# Tuning a helical minibinder against Candida Ten1

The starting design is a 93-residue, three-helix minibinder that rests mainly its first and third helices against Ten1, a telomere-capping protein from Candida. Every complex described here is a computed model, and every binding outcome a prediction rather than a measurement.

Target sequence: MILVIFFPYEFNRNQHQINGYLHYKSRAMTHIVVSPSLLPELLPKASANSPKHIRLFCQILSYEPSRFMLTVGKVPMLSNVDNDPIDINVKELLATSTSSLSFEVGDVIEIDGCFNGRKVEPISICEMQWSDVTIEKLQVLDYMSDMKPL

Starting binder: DDDEEIEEEKEKAEKLLEKLINIFLRFLDDDDGDTDELEKVSKELKKALKKLLKKADDSDDGDSPEYKELKKNAKTQLKNLDEMVEDIKKENQ

A model of the two together, with the target as the first chain:
Amino acid sequence: MILVIFFPYEFNRNQHQINGYLHYKSRAMTHIVVSPSLLPELLPKASANSPKHIRLFCQILSYEPSRFMLTVGKVPMLSNVDNDPIDINVKELLATSTSSLSFEVGDVIEIDGCFNGRKVEPISICEMQWSDVTIEKLQVLDYMSDMKPL
Amino acid sequence: DDDEEIEEEKEKAEKLLEKLINIFLRFLDDDDGDTDELEKVSKELKKALKKLLKKADDSDDGDSPEYKELKKNAKTQLKNLDEMVEDIKKENQ
């Protein structure tokens, strides 16, 4: 099941004032990230006062439920330089999520969230459901991450 | 105003890129992506990026550091777009 969504544009509406919906069309471009530990270098202007919206593609390395701490690293087989894993606290995501989330070691996931210069604050997580992981698919992901805003 | 026209093309290109990224992610996730939609949006984005580059080159401020960075980023998007489309086509063979 794909959870790469849509949500800000779901009803094909162009009005920002409809109650019950937040329309994000005028948001700054979302940054595609495949190297979690490089976030400070990739987004040096990110701060608590100016968080940057990201879509982070990563692999689950561990999950510690008692601390709500998800540890993630780069997607396997990407040609990026080696990088260290990062920790992401998912307590608020789990408290607000309407769907059941399962964090299995080895899963490749997309995290939709914000980087505030120090940590990732996840808004949603979905599992990538790749029927076949191929070099072409990984190269496309790498190319998307290399495209900078205009 | 040239600056306003460049900003409008920049926003158009950014919206097209966001749409195209979602199309690519469908191909990565499901293999049943819509190839016609990919080709259509790719052509629209390439057209917008080429128009942006032309407007930035023709601007009196075209040598400014801001417009040089804009042109560099637009050229990178054009190059990577071609590579991504080629890779998706290989995947579907």
């Amino acid at each position: 099941m794909i959870l790469v969504i849509f949500f800000p544009y779901e009803f094909n509406r162009n009005q920002h004032q409809i109650n019950g919906y937040l329309h994000y069309k005028s948001r700054a471009m979302t940054h595609i990230v495949v190297s979690p530990s490089l976030l400070p270098e990739l987004l040096p202007k990110a701060s608590a006062n100016s968080p940057k919206h990201i879509r982070l593609f990563c692999q689950i390395l561990s999950y510690e439920p008692s601390r709500f701490m998800l540890t993630v690293g780069k997607v396997p087989m990407l040609s990026n330089v080696d990088n260290d894993p990062i920790d992401i606290n998912v307590k608020e995501l789990l408290a607000t999520s309407t769907s059941s989330l399962s964090f299995e070691v080895g899963d490749v996931i997309e995290i939709d969230g914000c980087f505030n210069g120090r940590k990732v604050e996840p808004i949603s997580i979905c599992e990538m459901q790749w029927s076949d992981v191929t070099i072409e698919k990984l190269q496309v992901l790498d190319y998307m991450s290399d495209m900078k805003p205009l | 105003d040239d600056d306003e026209e460049i900003e409008e093309e920049k926003e158009k290109a950014e919206k097209l890129l966001e749409k195209l990224i979602n199309i690519f992610l469908r191909f990565l996730d499901d293999d049943d992506g819509d190839t016609d939609e990919l080709e259509k949006v790719s052509k629209e984005l390439k057209k917008a990026l080429k128009k942006l580059l032309k407007k930035a080159d023709d601007s009196d401020d075209g040598d400014s550091p801001e417009y040089k960075e804009l042109k560099k980023n637009a050229k990178t998007q054009l190059k990577n777009l071609d590579e991504m489309v080629e890779d998706i086509k290989k995947e579907n063979q």

The binder's Ile21, Phe24, Leu25, Leu28 and Met84 cover a hydrophobic patch around Ten1's Val140 and Met144. Binder helix 3 also hydrogen-bonds to the backbone of the target's tail.

Each variant mutates the binder and is compared with the reference, the best design so far.

## Asn22→Phe + Glu91→Asn

Asn22 hydrogen-bonds to target Arg55, and Glu91 to target Thr134. What happens when both change?

Prediction: The pair is computed to be highly unfavorable. No reliable pose emerges, so contacts cannot explain the result.

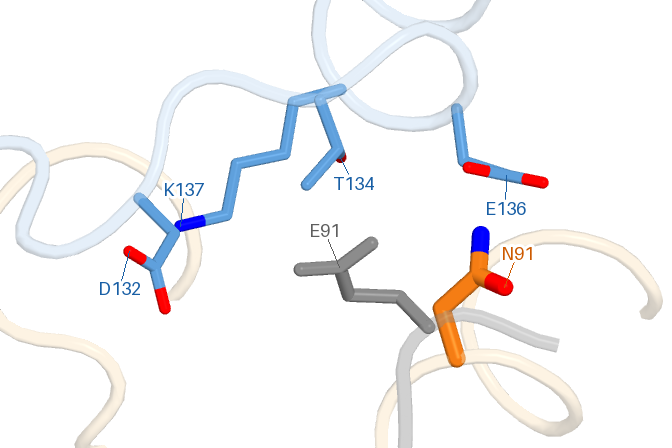
Glu91→Asn overlaid on the reference pose, with the old side chain gray, the new one orange, and target Thr134, Glu136 and Lys137 blue. Only one of the repeated predictions is pictured each time, with dashes for its possible hydrogen bonds; the text counts only contacts that most of the models share.

## Glu83→Leu + Glu91→Asp

Glu83 lies against target Tyr143, while Glu91 sits by target Thr134 and the like-charged Glu136. How do a leucine and a shorter acid fare?

Prediction: They are expected to enhance affinity, and this variant becomes the reference. Leu83 still meets the target's aromatic ring, plausibly a better match for a nonpolar side chain, and Asp91 keeps the hydrogen bond to target Thr134. Either mutation could be responsible.

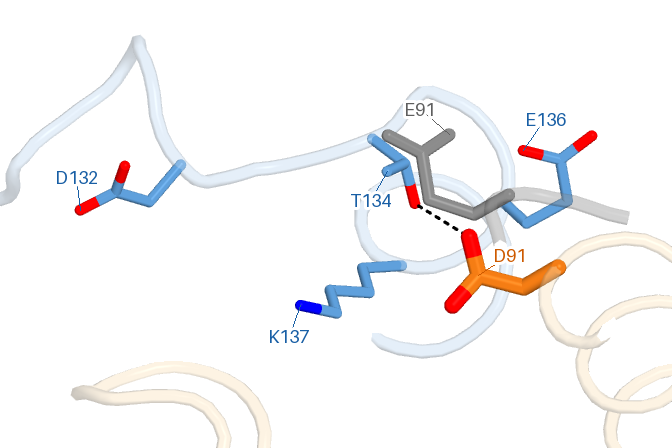
Glu91→Asp beside target Thr134, Glu136 and Lys137.

## Asn80→Gly + Leu83→Ile

Both residues touch target Tyr143, and Asn80 also hydrogen-bonds to its backbone. What do glycine and isoleucine do here?

Prediction: They are predicted to diminish binding sharply, leaving no trustworthy pose. Glycine removes a bonding side chain, and both substitutions may weaken the helix.

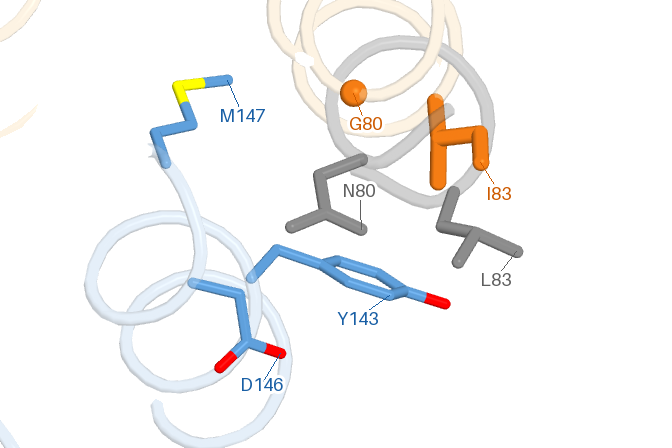
Asn80→Gly + Leu83→Ile near target Tyr143, Asp146 and Met147.

## Phe27→Asn + Asp31→Trp + Asn73→Tyr

Phe27 leans on target Lys137, with which Asp31 forms a salt bridge. Asn73 hydrogen-bonds to the backbone of target Pro149. How does replacing all three play out?

Prediction: The combination is predicted to be very harmful. Tyr73 bonds to the backbone of target Lys148 instead, but Asn27 and Trp31 only graze target Lys137. The lost salt bridge may be part of the cost.

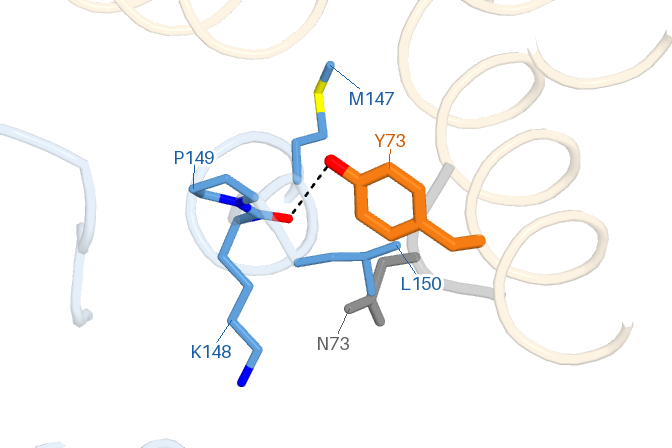
Asn73→Tyr beside target Lys148, Pro149 and Leu150.

## Glu14→Gln + Asn80→Lys + Asp87→Ala

Glu14 brushes target Leu150, Asn80 bonds to target Tyr143, and Asp87 rests on target Glu136 and Gln139. Does rearranging these charges matter?

Prediction: The change is predicted to be harmless but no real gain, so the reference stays. Lys80 forms a salt bridge with target Asp146, while Gln14 and Ala87 make only faint contact. Gains and losses may cancel.

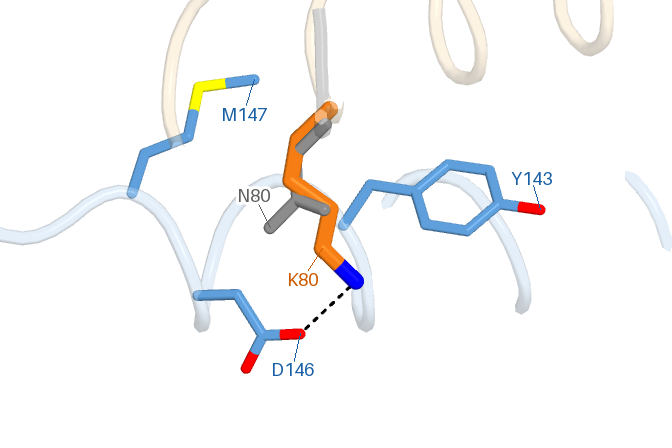
Asn80→Lys with target Tyr143, Asp146 and Met147.

## Glu14→Phe + Leu81→Tyr

Glu14 scarcely reaches target Leu150, whereas Leu81 presses against target Met147. Do aromatic rings suit these positions?

Prediction: This pair is expected to reduce affinity greatly. Tyrosine may crowd the space that leucine fills, though without a dependable pose that is a guess.

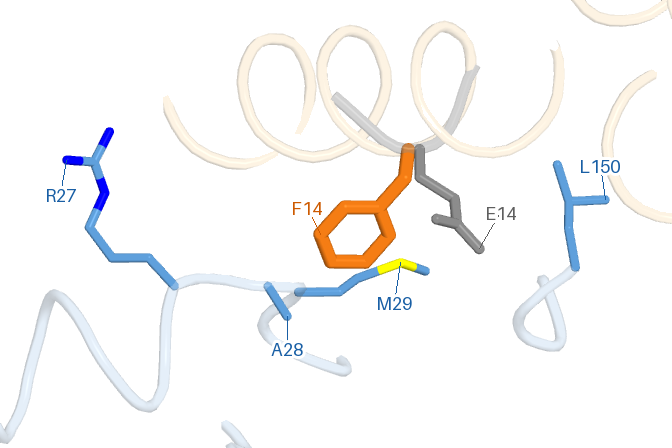
Glu14→Phe overlaid on the reference pose, near target Met29 and Leu150.

## Leu70→Tyr + Asp91→Arg

Leu70 contacts target Leu150, and Asp91 bonds to target Thr134 next to the target's acidic Glu136. What comes of adding a ring and reversing a charge?

Prediction: The variant is computed to be unfavorable. Tyr70 keeps its contact, but Arg91 finds no stable partner despite the nearby acid. Losing the hydrogen bond probably contributes.

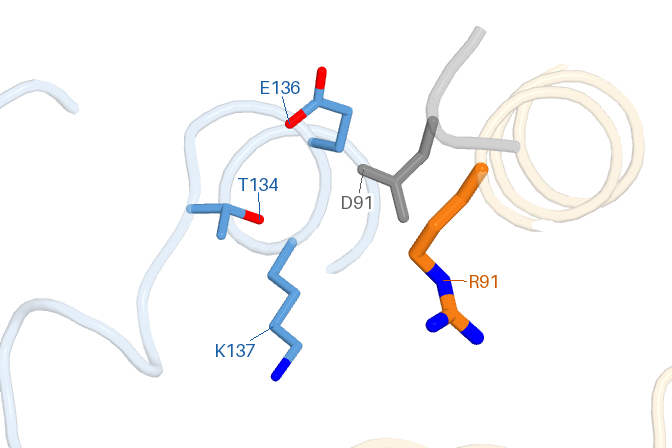
Asp91→Arg near target Thr134, Glu136 and Lys137.

## Phe27→Ile + Asn80→Lys + Met84→Ile

Phe27 touches target Lys137, Asn80 bonds to target Tyr143, and Met84 covers target Val140 and Met144. How does lysine fare alongside two isoleucines?

Prediction: The trio is predicted to boost binding and becomes the reference. Lys80 pairs with target Asp146, and Ile84 adds contact with target Tyr143. Ile27 largely leaves target Lys137, which gains a salt bridge to binder Asp91. Lys80 also appeared in a neutral variant, so the accompanying mutations seem to matter.

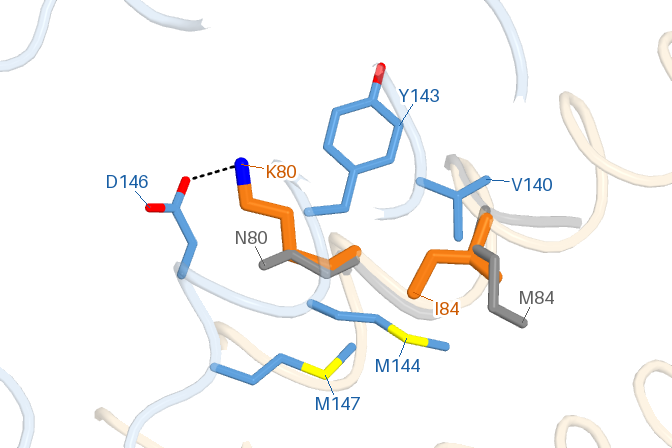
Asn80→Lys + Met84→Ile against target Val140, Tyr143, Met144 and Asp146.

## Ala13→Ile + Leu81→Ile + Ile88→Ala

Ala13 skims target Leu150, Leu81 meets target Met147, and Ile88 sits on target Val140. What does redistributing this hydrophobic bulk do?

Prediction: It is computed to be strongly unfavorable. Ile13 reaches further and Ile81 retains its partner, but Ala88 nearly loses target Val140. Binder Leu20 also leaves target Met144, suggesting looser packing over the central patch.

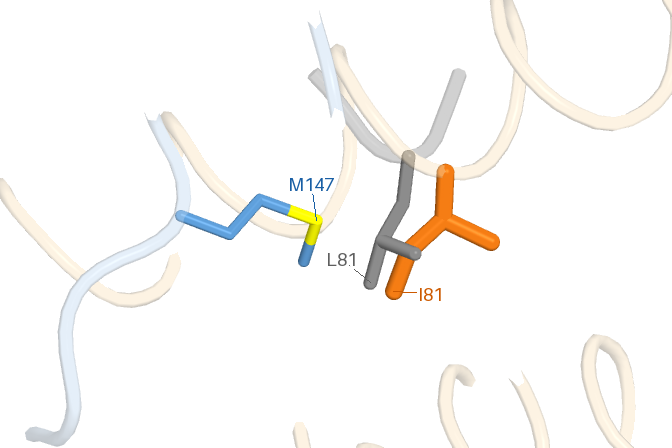
Leu81→Ile next to target Met147.

## Ala13→Val + Leu45→Thr

Ala13 lies just within reach of target Leu150, and Leu45, on helix 2, has no lasting target contact. Do these mutations register?

Prediction: They are predicted to be harmless, without a benefit, and the reference is unchanged. Val13 settles against target Leu150 as binder Leu49 leaves it, perhaps an even trade.

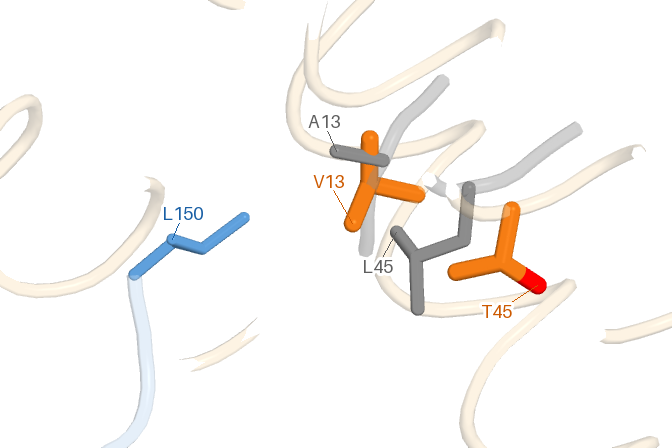
Ala13→Val + Leu45→Thr, shown with target Leu150.

## Phe24→Met + Asn73→Ser

Phe24 spans target Val140, Leu141 and Met144, while Asn73 holds the backbone of target Pro149. Will slimmer side chains serve?

Prediction: They are expected to reduce affinity severely, and no convincing pose forms. Methionine may fill the patch less well than a ring, and serine may fall short of the tail.

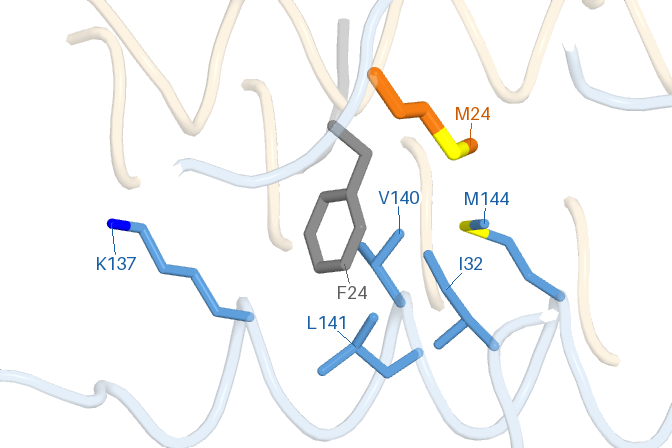
Phe24→Met among target Val140, Leu141 and Met144.

## Lys10→Asn + Phe24→Trp + Lys80→Trp

Lys10 touches target Leu150, Phe24 occupies the central patch, and Lys80 pairs with target Asp146. What about an asparagine and two larger rings?

Prediction: This set is predicted to be very harmful. The binder's placement is uncertain, but crowding at position 24 and removal of the salt bridge are plausible causes.

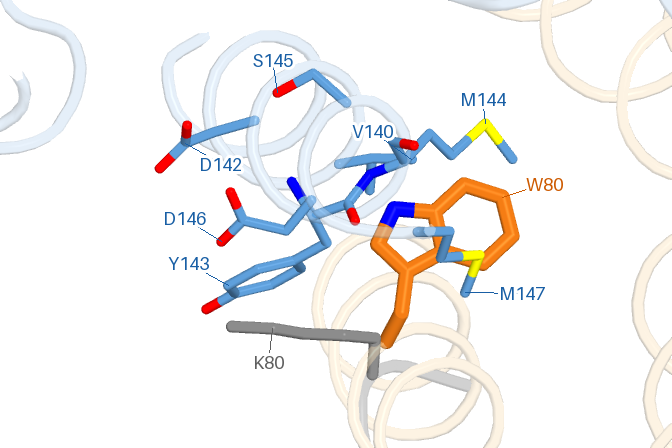
Lys80→Trp overlaid on the reference pose, near target Tyr143, Asp146 and Met147.

## Leu52→Ser + Lys80→Leu

Leu52 grazes target Leu150. Besides making its salt bridge, Lys80 lies along target Tyr143 and Met147. What if the first turns polar and the second nonpolar?

Prediction: The swap is predicted to diminish binding greatly. The binder shifts, neither new residue holds the target, and binder Leu25 and Leu28 lose contacts. Leucine cannot replace the charge pair, and serine may loosen the helical bundle.

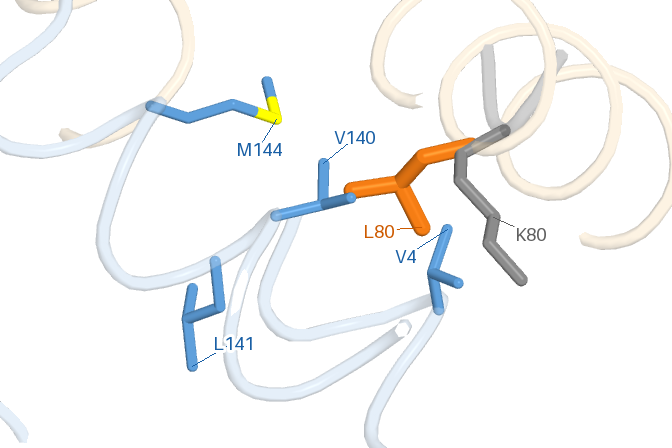
Lys80→Leu with the reference binder overlaid on the new pose, near target Val140, Leu141 and Met144.

## Leu83→Val + Ile84→Val

Both residues contact target Tyr143, and Ile84 also meets target Val140 and Met144. How does trimming a carbon from each turn out?

Prediction: The trimming is computed to be unfavorable. Both valines keep the same partners, so those contacts do not explain it, though the fit may be less snug.

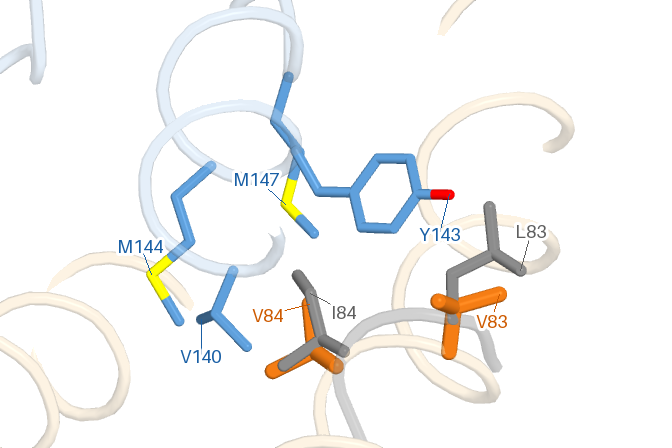
Leu83→Val + Ile84→Val facing target Val140, Tyr143 and Met144.

## Leu25→Tyr + Asn73→Glu

Leu25 rests on the target's strand residues Arg55 and Phe57, and Asn73 bonds to target Pro149. How are longer side chains received?

Prediction: They are expected to reduce affinity steeply. Tyr25 trades target Phe57 for target Ile32, and Glu73 bonds to the backbone of target Lys148. Binder Leu49 and Gln77 lose target Leu150, hinting at a poorly seated tail.

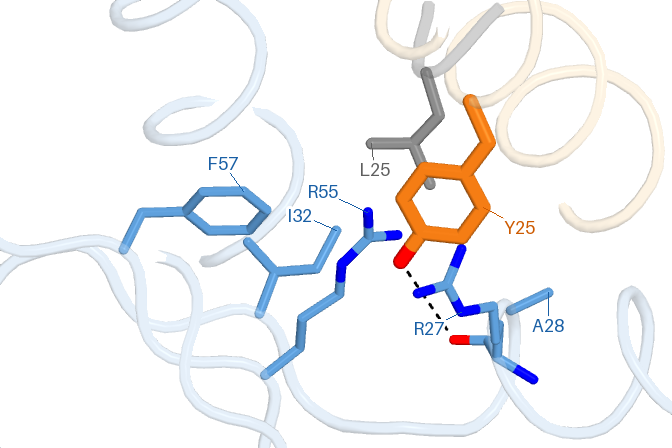
Leu25→Tyr beside target Ile32, Arg55 and Phe57.

## Asn22→Gln + Leu53→Ile

In the current reference, neither Asn22 on helix 1 nor Leu53 on helix 2 consistently touches Ten1. Do conservative changes here have any effect?

Prediction: The pair is predicted to be helpful and is carried forward. Gln22 only brushes target Thr30, and Ile53 stays off the interface. Elsewhere, binder Glu18 gains hydrogen bonds to target Thr30 and binder Asp31 forms a salt bridge with target Lys137, so the effect is probably indirect.

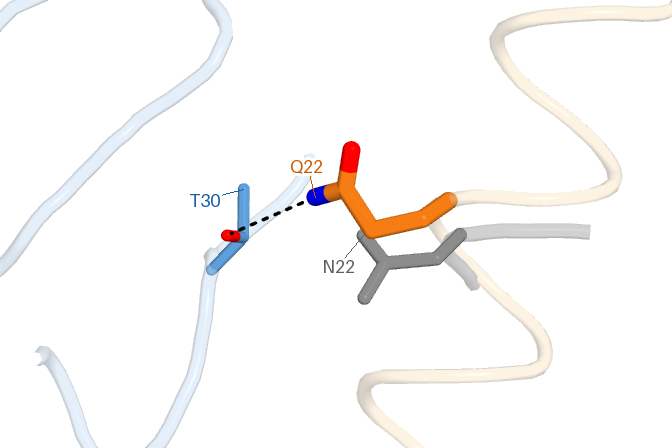
Asn22→Gln near target Thr30.

## The resulting design

That last variant is the best overall, predicted to bind far better than the start. It carries Asn22→Gln + Phe27→Ile + Leu53→Ile + Asn80→Lys + Glu83→Leu + Met84→Ile + Glu91→Asp.

Final binder: DDDEEIEEEKEKAEKLLEKLIQIFLRILDDDDGDTDELEKVSKELKKALKKLIKKADDSDDGDSPEYKELKKNAKTQLKKLDLIVEDIKKDNQ

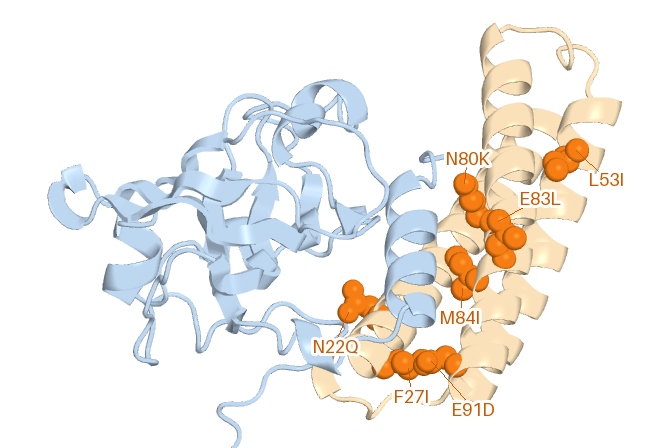
The whole final complex, with Ten1 pale blue, the binder pale orange, and side chains that differ from the start as orange spheres.

## What Ten1 wants from a binder

No mutation was tested alone, so preferences at single positions are inferences. The predictions favor a closely fitted hydrophobic center: binder Phe24, Ile84 and Ile88 over the target helix bearing Val140 and Met144. Around it, they favor leucines at binder positions 25 and 28 against target Phe57, at 81 against target Met147, and at 83 against target Tyr143.

At the rim, they favor specific polar partners. Binder Lys80 pairs with target Asp146, binder Asp31 and Asp91 with target Lys137, and binder Glu18 with target Thr30. Binder Asn73 and Gln77 hold the backbone of the target's tail.

The predictions argue against shrinking binder positions 84 and 88, replacing Phe24 or Asn73, or placing tyrosine at 25 or 81. They also disfavor glycine or a hydrophobic side chain at 80, and giving up the acid at 91.